# Designing a nanobody against a bacterial DUF3795 domain-containing protein

Target sequence: MMEEILTRCGYRCDLCLAYRPNVEAYPSNQQTLSDGWHKYFGFRIPPEQIICDGCMANEPGLIDTACPVRPCVIERGYANCSQCPDYGCEKLVERLVVYEDIAARAGGAIPEEDRTRFIAPYENQRRLEQLRREAH

Starting nanobody, numbered sequentially along the chain: QVQLVESGGGLVQAGDSLRLSCAASGRTVYNLGMGWFRQAPGKERERVASIYSLANATDYADSVKGRFTISRDNAKRTLYLQMNTLKPEDTAVYYCAAKTLRGDEYWGQGTQVTVSS

Modelled complex:
């Protein structure tokens, strides 16, 4: 089992099917995630392009080539957005994933296997808010 | 709020090239993907091209593959559609659209492209 990898915006690379070690262990992840992202988020990425070194790696090849959060957090010197006095800024708000919003868009509760594979890695709002509460 | 404004449309002859621009203004948002759509009179709106932040993946309607190129300049907050080898059947109102991770959709007002034979 690989250790938890919490990203700057609160995603979990260790849970993400696109994370390079996970793809290397299970190459079918690329097709699975292409389908799952299409089903729940409405975009289609060719399976062969679904691979990511992870936000926390040094000089990584990232699948999200336009993320505004990573360079911001690096410049400010925080581990993640939960530590920022500007928490809730526009850059972060547009990256927040909340299960209830995705389920409503899907027309109801999402099967547990689908949530685990396609949603949970990106459910960052709850993670960041928990970290902020714990820092008190 | 986010506003999308298309420009660069016009009247051209078959075989010509044209470049459409879509400027985003207002609140900065992380866009999951952006795209160009078109609607000819009496027809349903169709997707022409899409570009996604993930992998810089692009996708094109079969009718424009090899002739049109979608691109994006994040510093200028601008989406482009380079349209080469234009045909009369490309005549339509072209719309820029963006979809966010949160499921919001934003549409421009459209720009007319007319290709005469």
């Amino acid at each position: 089992m690989m250790e938890e990898i919490l990203t700057r915006c609160g995603y979990r690379c260790d849970l993400c099917l696109a994370y390079r070690p996970n793809v290397e262990a299970y190459p079918s992840n690329q097709q699975t995630l292409s389908d799952g992202w299409h089903k729940y988020f409405g975009f289609r990425i060719p399976p062969e392009q679904i691979i990511c070194d992870g936000c926390m790696a040094n000089e990584p090849g990232l699948i999200d080539t336009a993320c505004p959060v990573r360079p911001c957090v690096i410049e400010r010197g925080y581990a993640n957005c939960s530590q920022c006095p500007d928490y809730g800024c526009e850059k972060l708000v547009e990256r927040l994933v909340v299960y209830e919003d995705i389920a409503a868009r899907a027309g109801g509760a999402i099967p547990e296997e689908d949530r685990t594979r396609f949603i949970a890695p990106y459910e960052n709002q709850r993670r960041l808010e928990q970290l902020r509460r714990e820092a008190h | 709020q986010v506003q999308l404004v298309e420009s660069g449309g016009g009247l051209v002859q078959a075989g010509d090239s044209l470049r459409l621009s879509c400027a985003a203004s207002g609140r900065t948002v992380y866009n999951l993907g952006m795209g160009w759509f078109r609607q000819a009179p009496g027809k349903e709106r169709e997707r022409v091209a899409s570009i996604y932040s993930l992998a810089n993946a692009t996708d094109y309607a079969d009718s424009v593959k090899g002739r049109f190129t979608i691109s994006r300049d994040n510093a200028k907050r601008t989406l482009y559609l380079q349209m080469n080898t234009l045909k009369p059947e490309d005549t339509a109102v072209y719309y820029c659209a963006a979809k966010t991770l949160r499921g919001d959709e934003y549409w421009g007002q459209g720009t007319q492209v007319t290709v005469s034979s």

All structures and outcomes here are computed predictions, and no binding has been measured.

## Step 1: K99→R

With K99→R in CDR3, the nanobody scores about level with the starting design. Lysine only grazes target F41 and G42, and arginine does the same. Exchanging one long cationic side chain for another here seems to matter little, so the starting design remains the current lead.

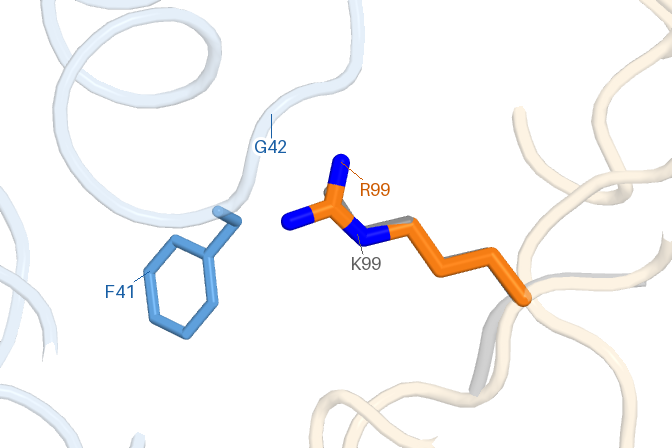
K99→R beside target F41 and G42, with the old side chain gray, the new one orange and target residues blue. In every panel, a dashed line is a polar contact in that particular model; some don't hold up in repeat predictions, and the text doesn't count them.

## Step 2: Y30→F, S53→F, A55→G, L101→V

Together, Y30→F, S53→F, A55→G and L101→V score far below the current lead. In the lead, Y30 hydrogen-bonds to target D64, the backbones of S53 and A55 pair with target T65 and I63, and L101 rests against target F41, R95 and V97. The variant cannot be placed reliably. A lost hydroxyl, a disturbed CDR2 or a shorter side chain at 101 could each be responsible.

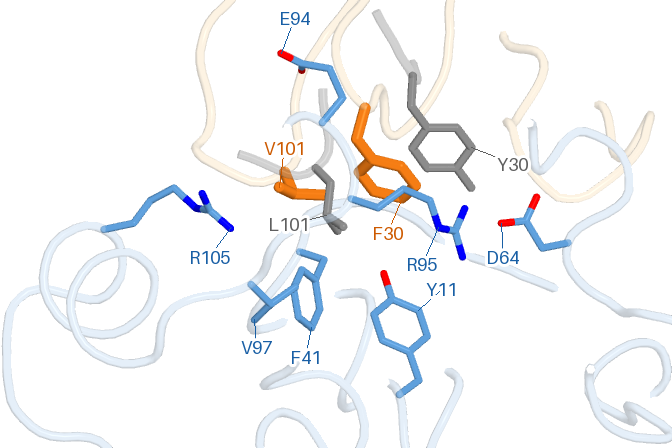
Y30→F and L101→V laid onto the earlier pose, with target F41, D64, R95 and V97.

## Step 3: Y52→D, L101→M

The pair Y52→D and L101→M scores far below the current lead. Binder Y52 lies against target F43 and I45, a nonpolar surface that probably suits aspartate poorly. The variant's position is uncertain, however, and the two effects cannot be separated.

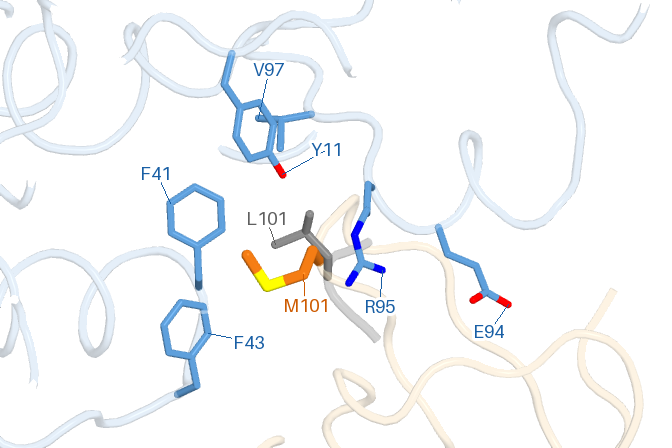
L101→M among target F41, F43, R95 and V97.

## Step 4: Y52→E

On its own, Y52→E scores far below the current lead. Replacing the ring that covers target F43 and I45 is enough to leave no dependable binding mode. Burying a carboxylate means stripping away its water with little in return, which may explain both acidic variants.

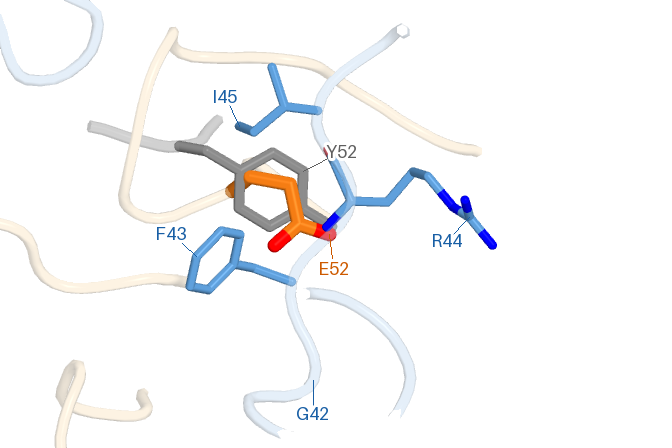
Y52→E beside target G42, F43, R44 and I45.

## Step 5: R27→K, Y52→W, L54→M, D104→H

The design with R27→K, Y52→W, L54→M and D104→H scores above the current lead, and all four changes carry forward.

Binder D104 has no steady partner, whereas H104 packs against and hydrogen-bonds to target E94. Removing a negative charge near that glutamate plausibly helps. W52 keeps a ring on target F43, though not on I45, and M54 fills leucine's place among target W37, F43, I45, I63 and D64. K27 gives up arginine's packing on target E90 and its salt bridge to E94.

Nearby, Y30 trades target D64 and E94 for E90 and K91, binder V29 leaves target E94, and binder S53 gains a hydrogen bond to target D64. No single change can take the credit.

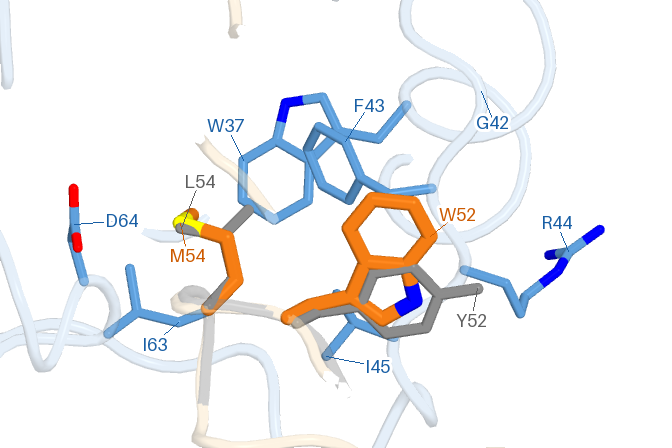
L54→M and Y52→W with target W37, F43, I45, I63 and D64.

## Step 6: Y30→M

Y30→M scores below the current lead. Tyrosine spans target P68, E90 and K91, while methionine holds only P68, suggesting that a broad ring suits this surface. Binder L101 and R102 also lose hydrogen bonds to the target backbone at V93 and E94. New packing by binder K27 on target E90 and binder R102 on target L96 apparently does not compensate.

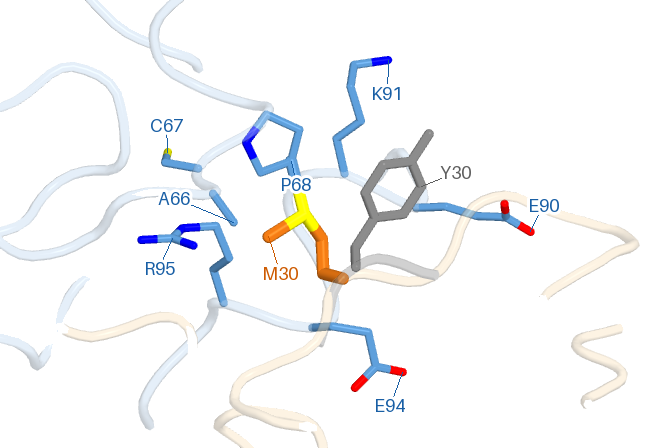
Y30→M near target P68, E90 and K91.

## Step 7: L32→I, A55→R, T100→N, L101→E

Combining L32→I, A55→R, T100→N and L101→E gives a design that scores far below the current lead. In the lead, these four positions touch target F43, Q49, E94 and F41, respectively, but the variant has no trustworthy placement. Glutamate at 101 is one suspect, since it would put a negative charge beside target F41, V97 and the acidic E94.

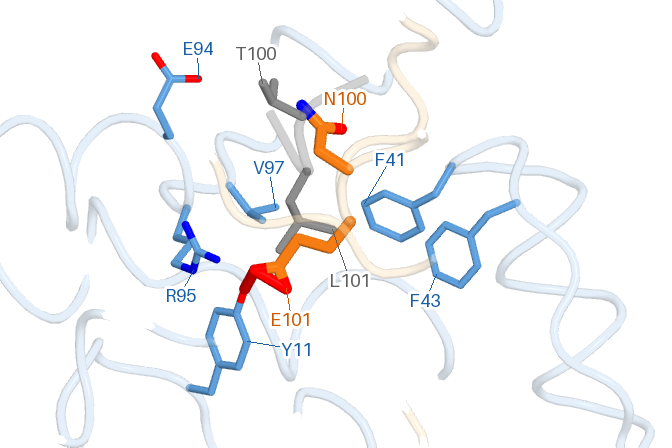
L101→E and T100→N with target F41, E94, R95 and V97.

## Step 8: S53→I, A57→G, T100→A, L101→M

The set S53→I, A57→G, T100→A and L101→M scores far below the current lead. S53 and T100 hydrogen-bond to target D64 and E94, respectively, and their replacements lack hydroxyls. That loss may matter, but the modelled complex is too uncertain to tell, and L101→M again appears only alongside other changes.

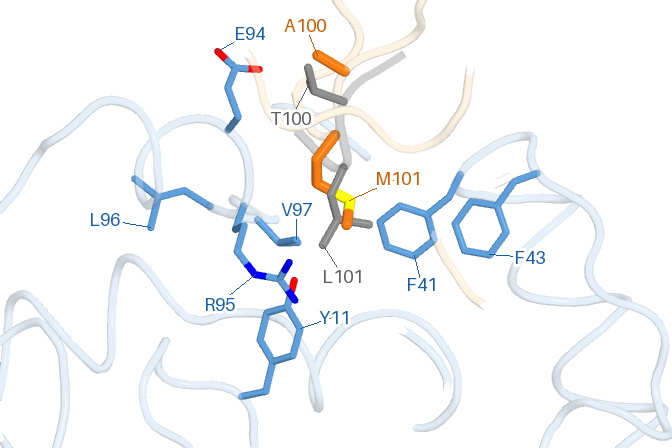
L101→M and T100→A with target F41, E94, R95 and V97.

## Step 9: A55→Y, N56→H

With A55→Y and N56→H, the nanobody scores far below the current lead. A55 fits against target Q49 while its backbone pairs with target I63, and N56 hydrogen-bonds to target T65. No convincing arrangement emerges for the variant, perhaps because two rings crowd a place where the backbones need to meet.

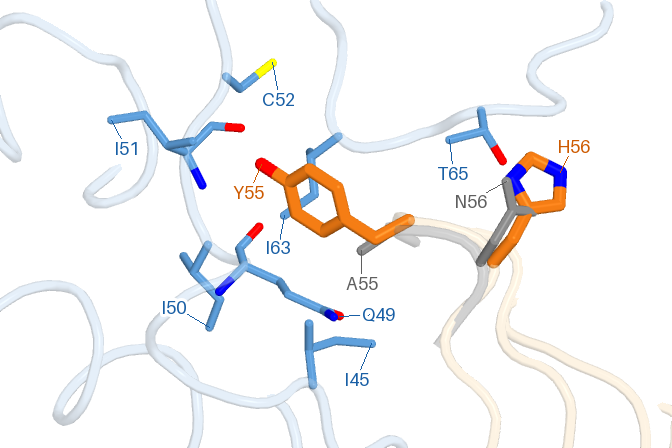
A55→Y and N56→H laid onto the earlier pose, with target Q49, I63 and T65.

## Step 10: Y30→D, M54→Y, A55→V, G103→L

Y30→D, M54→Y, A55→V and G103→L jointly score far below the current lead. They remove the ring lying on target P68 and put a rigid ring where flexible M54 fits among target W37, F43, I45 and I63. They also enlarge two small residues. Any of these could hurt, and the variant's own contacts cannot be read with confidence.

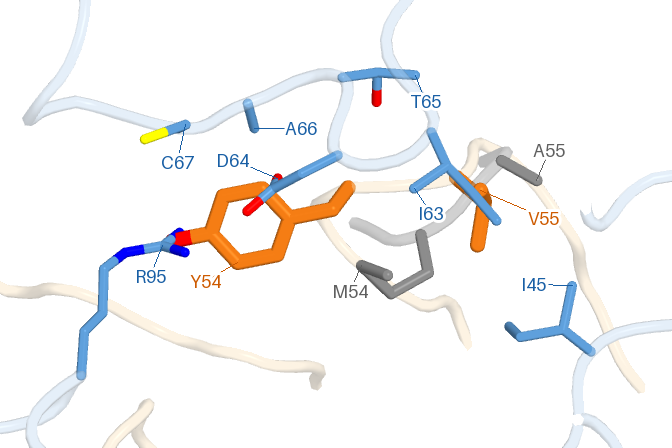
M54→Y and A55→V laid onto the earlier pose, with target I45, I63, D64 and T65.

## Step 11: L32→V, K99→M

The variant with L32→V and K99→M scores roughly even with the current lead and is not kept. Position 32 shifts from target F43 to R95, and M99 drops lysine's faint contacts with target F41 and G42. Binder Y30 gains a backbone hydrogen bond to target R95, while M54 and R102 each lose some contact with the target. These gains and losses may cancel.

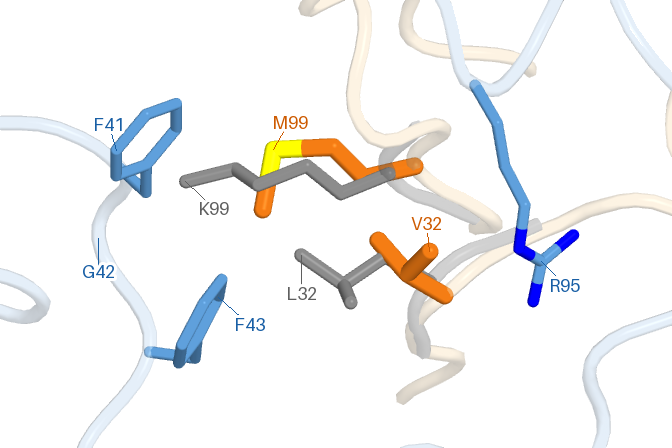
L32→V and K99→M with target F41, G42, F43 and R95.

## Step 12: L101→H, R102→K

L101→H with R102→K scores below the current lead. Histidine keeps leucine's contact with target R95 but loses F41 and V97, as might be expected of a more polar side chain. Lysine preserves arginine's charge but not its hydrogen bond to the backbone of target V93. Hydrogen bonds from binder S53 and Y106 to target D64 and E94 also disappear. Either change may contribute.

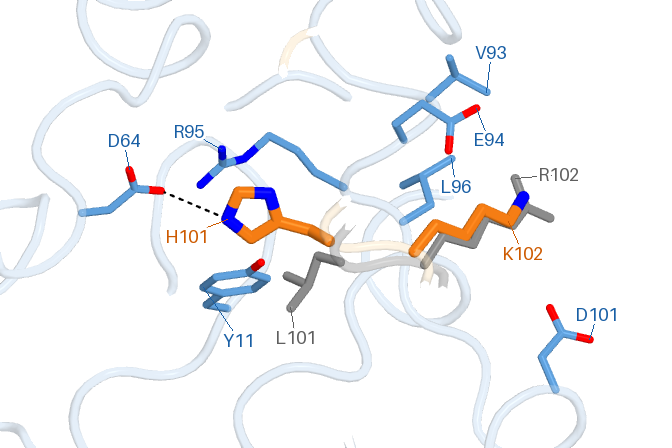
L101→H and R102→K with target V93, E94, R95 and L96.

## Step 13: R102→F

The single change R102→F scores far below the current lead. R102 packs against target E94 and makes hydrogen bonds with target V93, E94 and R105, each involving backbone atoms. With phenylalanine, the nanobody finds no reliable position. The likely reason is that a rigid, nonpolar ring cannot replace arginine's reach and hydrogen-bond donors.

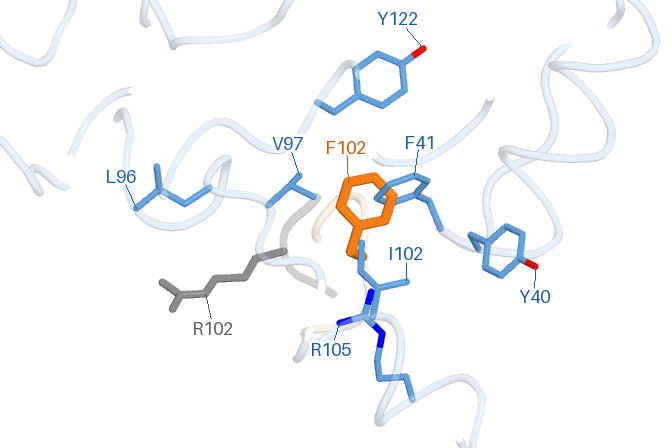
R102→F laid onto the earlier pose, with target F41, L96, V97, I102 and R105.

## Step 14: Y30→D, T100→F

After Y30→D and T100→F, the design scores far below the current lead. The nanobody sits differently on the target, and D30 has no steady contact in place of tyrosine's packing on target P68, E90 and K91. F100 lies against target E94 and R95 but lacks threonine's hydrogen bond to E94. Either loss could drive the shift.

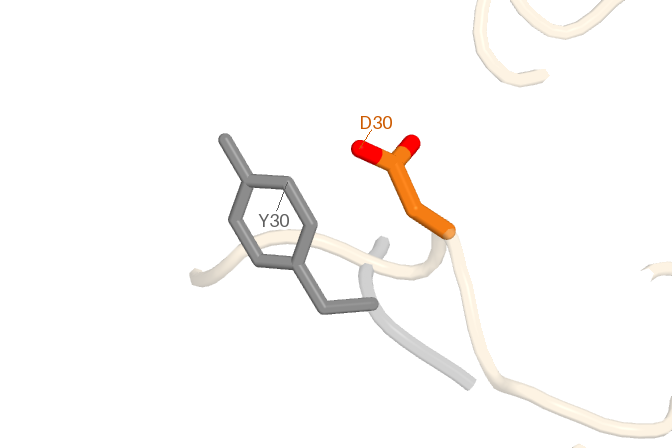
Y30→D with the old binder laid onto the new pose and no target residue close enough to draw.

## Step 15: N31→L

N31→L scores above the current lead and carries forward. Its own contacts do not explain why: asparagine only brushes target R95, and leucine has no steady partner. The effect may be an indirect reshaping of CDR1. Binder K27 now packs against target E90, and binder T28 meets target K91 through packing and a backbone hydrogen bond. Y30 releases those two target residues, and S53 loses its hydrogen bond to target D64.

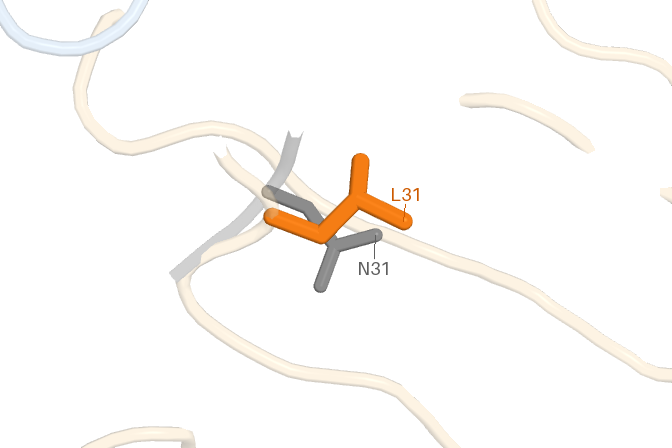
N31→L, with no target residue close enough to draw.

## Step 16: T28→N, G103→W

Adding T28→N and G103→W yields a design that scores above the current lead, and both are kept. Glycine hardly reaches target R105, whereas tryptophan lies against target I102 and R105. An indole suits both an aliphatic side chain and arginine's flat, charged end. Elsewhere, binder W52 gains target I45, and binder L101 loses a backbone hydrogen bond to target R105.

N28 still touches target K91 but loses threonine's backbone hydrogen bond there and its contact with target P68. Tryptophan therefore looks the likelier contributor, though neither change is tested alone.

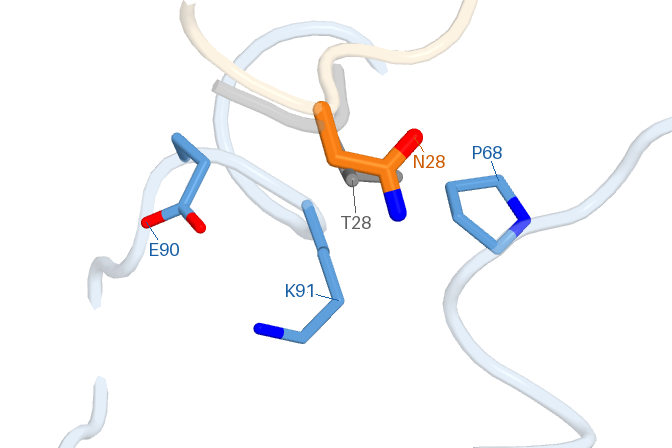
T28→N beside target P68, E90 and K91.

## Step 17: N28→Y, Y30→R, L32→Y, R102→L

The combination N28→Y, Y30→R, L32→Y and R102→L scores far below the current lead. In the lead, Y30 hydrogen-bonds to target D64 and nestles among target A66, C67, P68, E94 and R95, while R102 forms a salt bridge with target D101. Losing either anchor could explain why the variant has no credible placement, as could added bulk beside target K91 and F43.

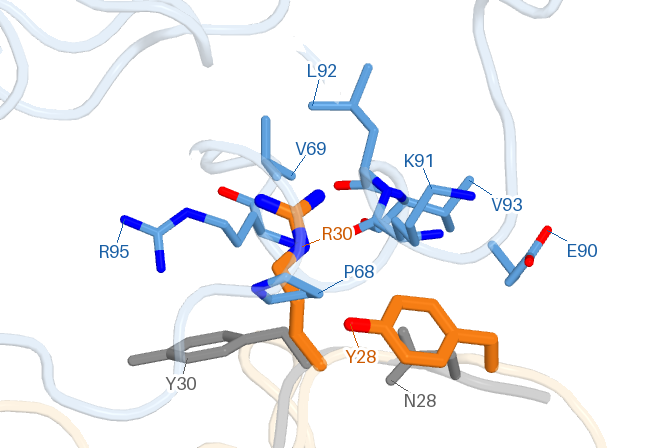
Y30→R and N28→Y laid onto the earlier pose, with target P68, E90, K91 and R95.

## The final design

The best design is the one from step 16, which scores far above the start and has a confidently predicted interface. It carries R27→K, T28→N, N31→L, Y52→W, L54→M, G103→W and D104→H.

Final sequence: QVQLVESGGGLVQAGDSLRLSCAASGKNVYLLGMGWFRQAPGKERERVASIWSMANATDYADSVKGRFTISRDNAKRTLYLQMNTLKPEDTAVYYCAAKTLRWHEYWGQGTQVTVSS

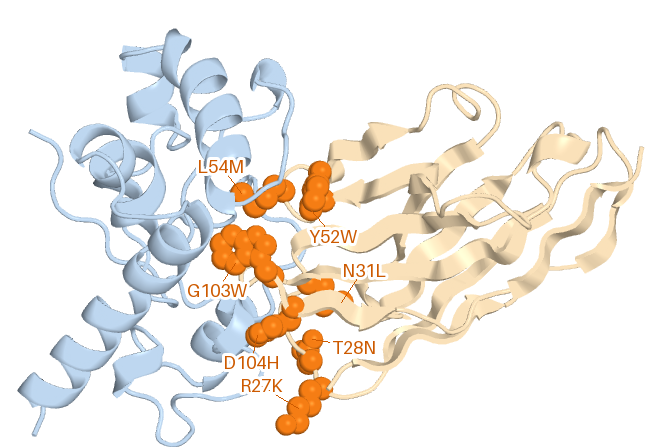
The final complex, with the target pale blue, the binder pale orange and side chains that differ from the start as orange spheres.

## What this target wants from a binder

In CDR2, the predictions favor an aromatic residue at 52 and leucine or methionine at 54, covering target W37, F43, I45 and I63. Compact S53, A55 and N56 appear to let the loop hydrogen-bond along target I63 and T65. In CDR1, they favor tyrosine at 30 against target P68, with leucine at 31 seemingly helping indirectly.

In CDR3, the favored pattern has hydrogen-bonding side chains at 100 and 104 for target E94, and leucine at 101 for target F41 and V97. Arginine at 102 reaches target V93 and D101, and tryptophan at 103 covers target I102 and R105.

The clearest things to avoid, each seen in isolation, are glutamate at 52, phenylalanine at 102 and, less severely, methionine at 30. Bulk at 53, 55 or 56, polarity at 101 and loss of the hydroxyl at 100 also look unfavorable, but that evidence comes only from combined changes.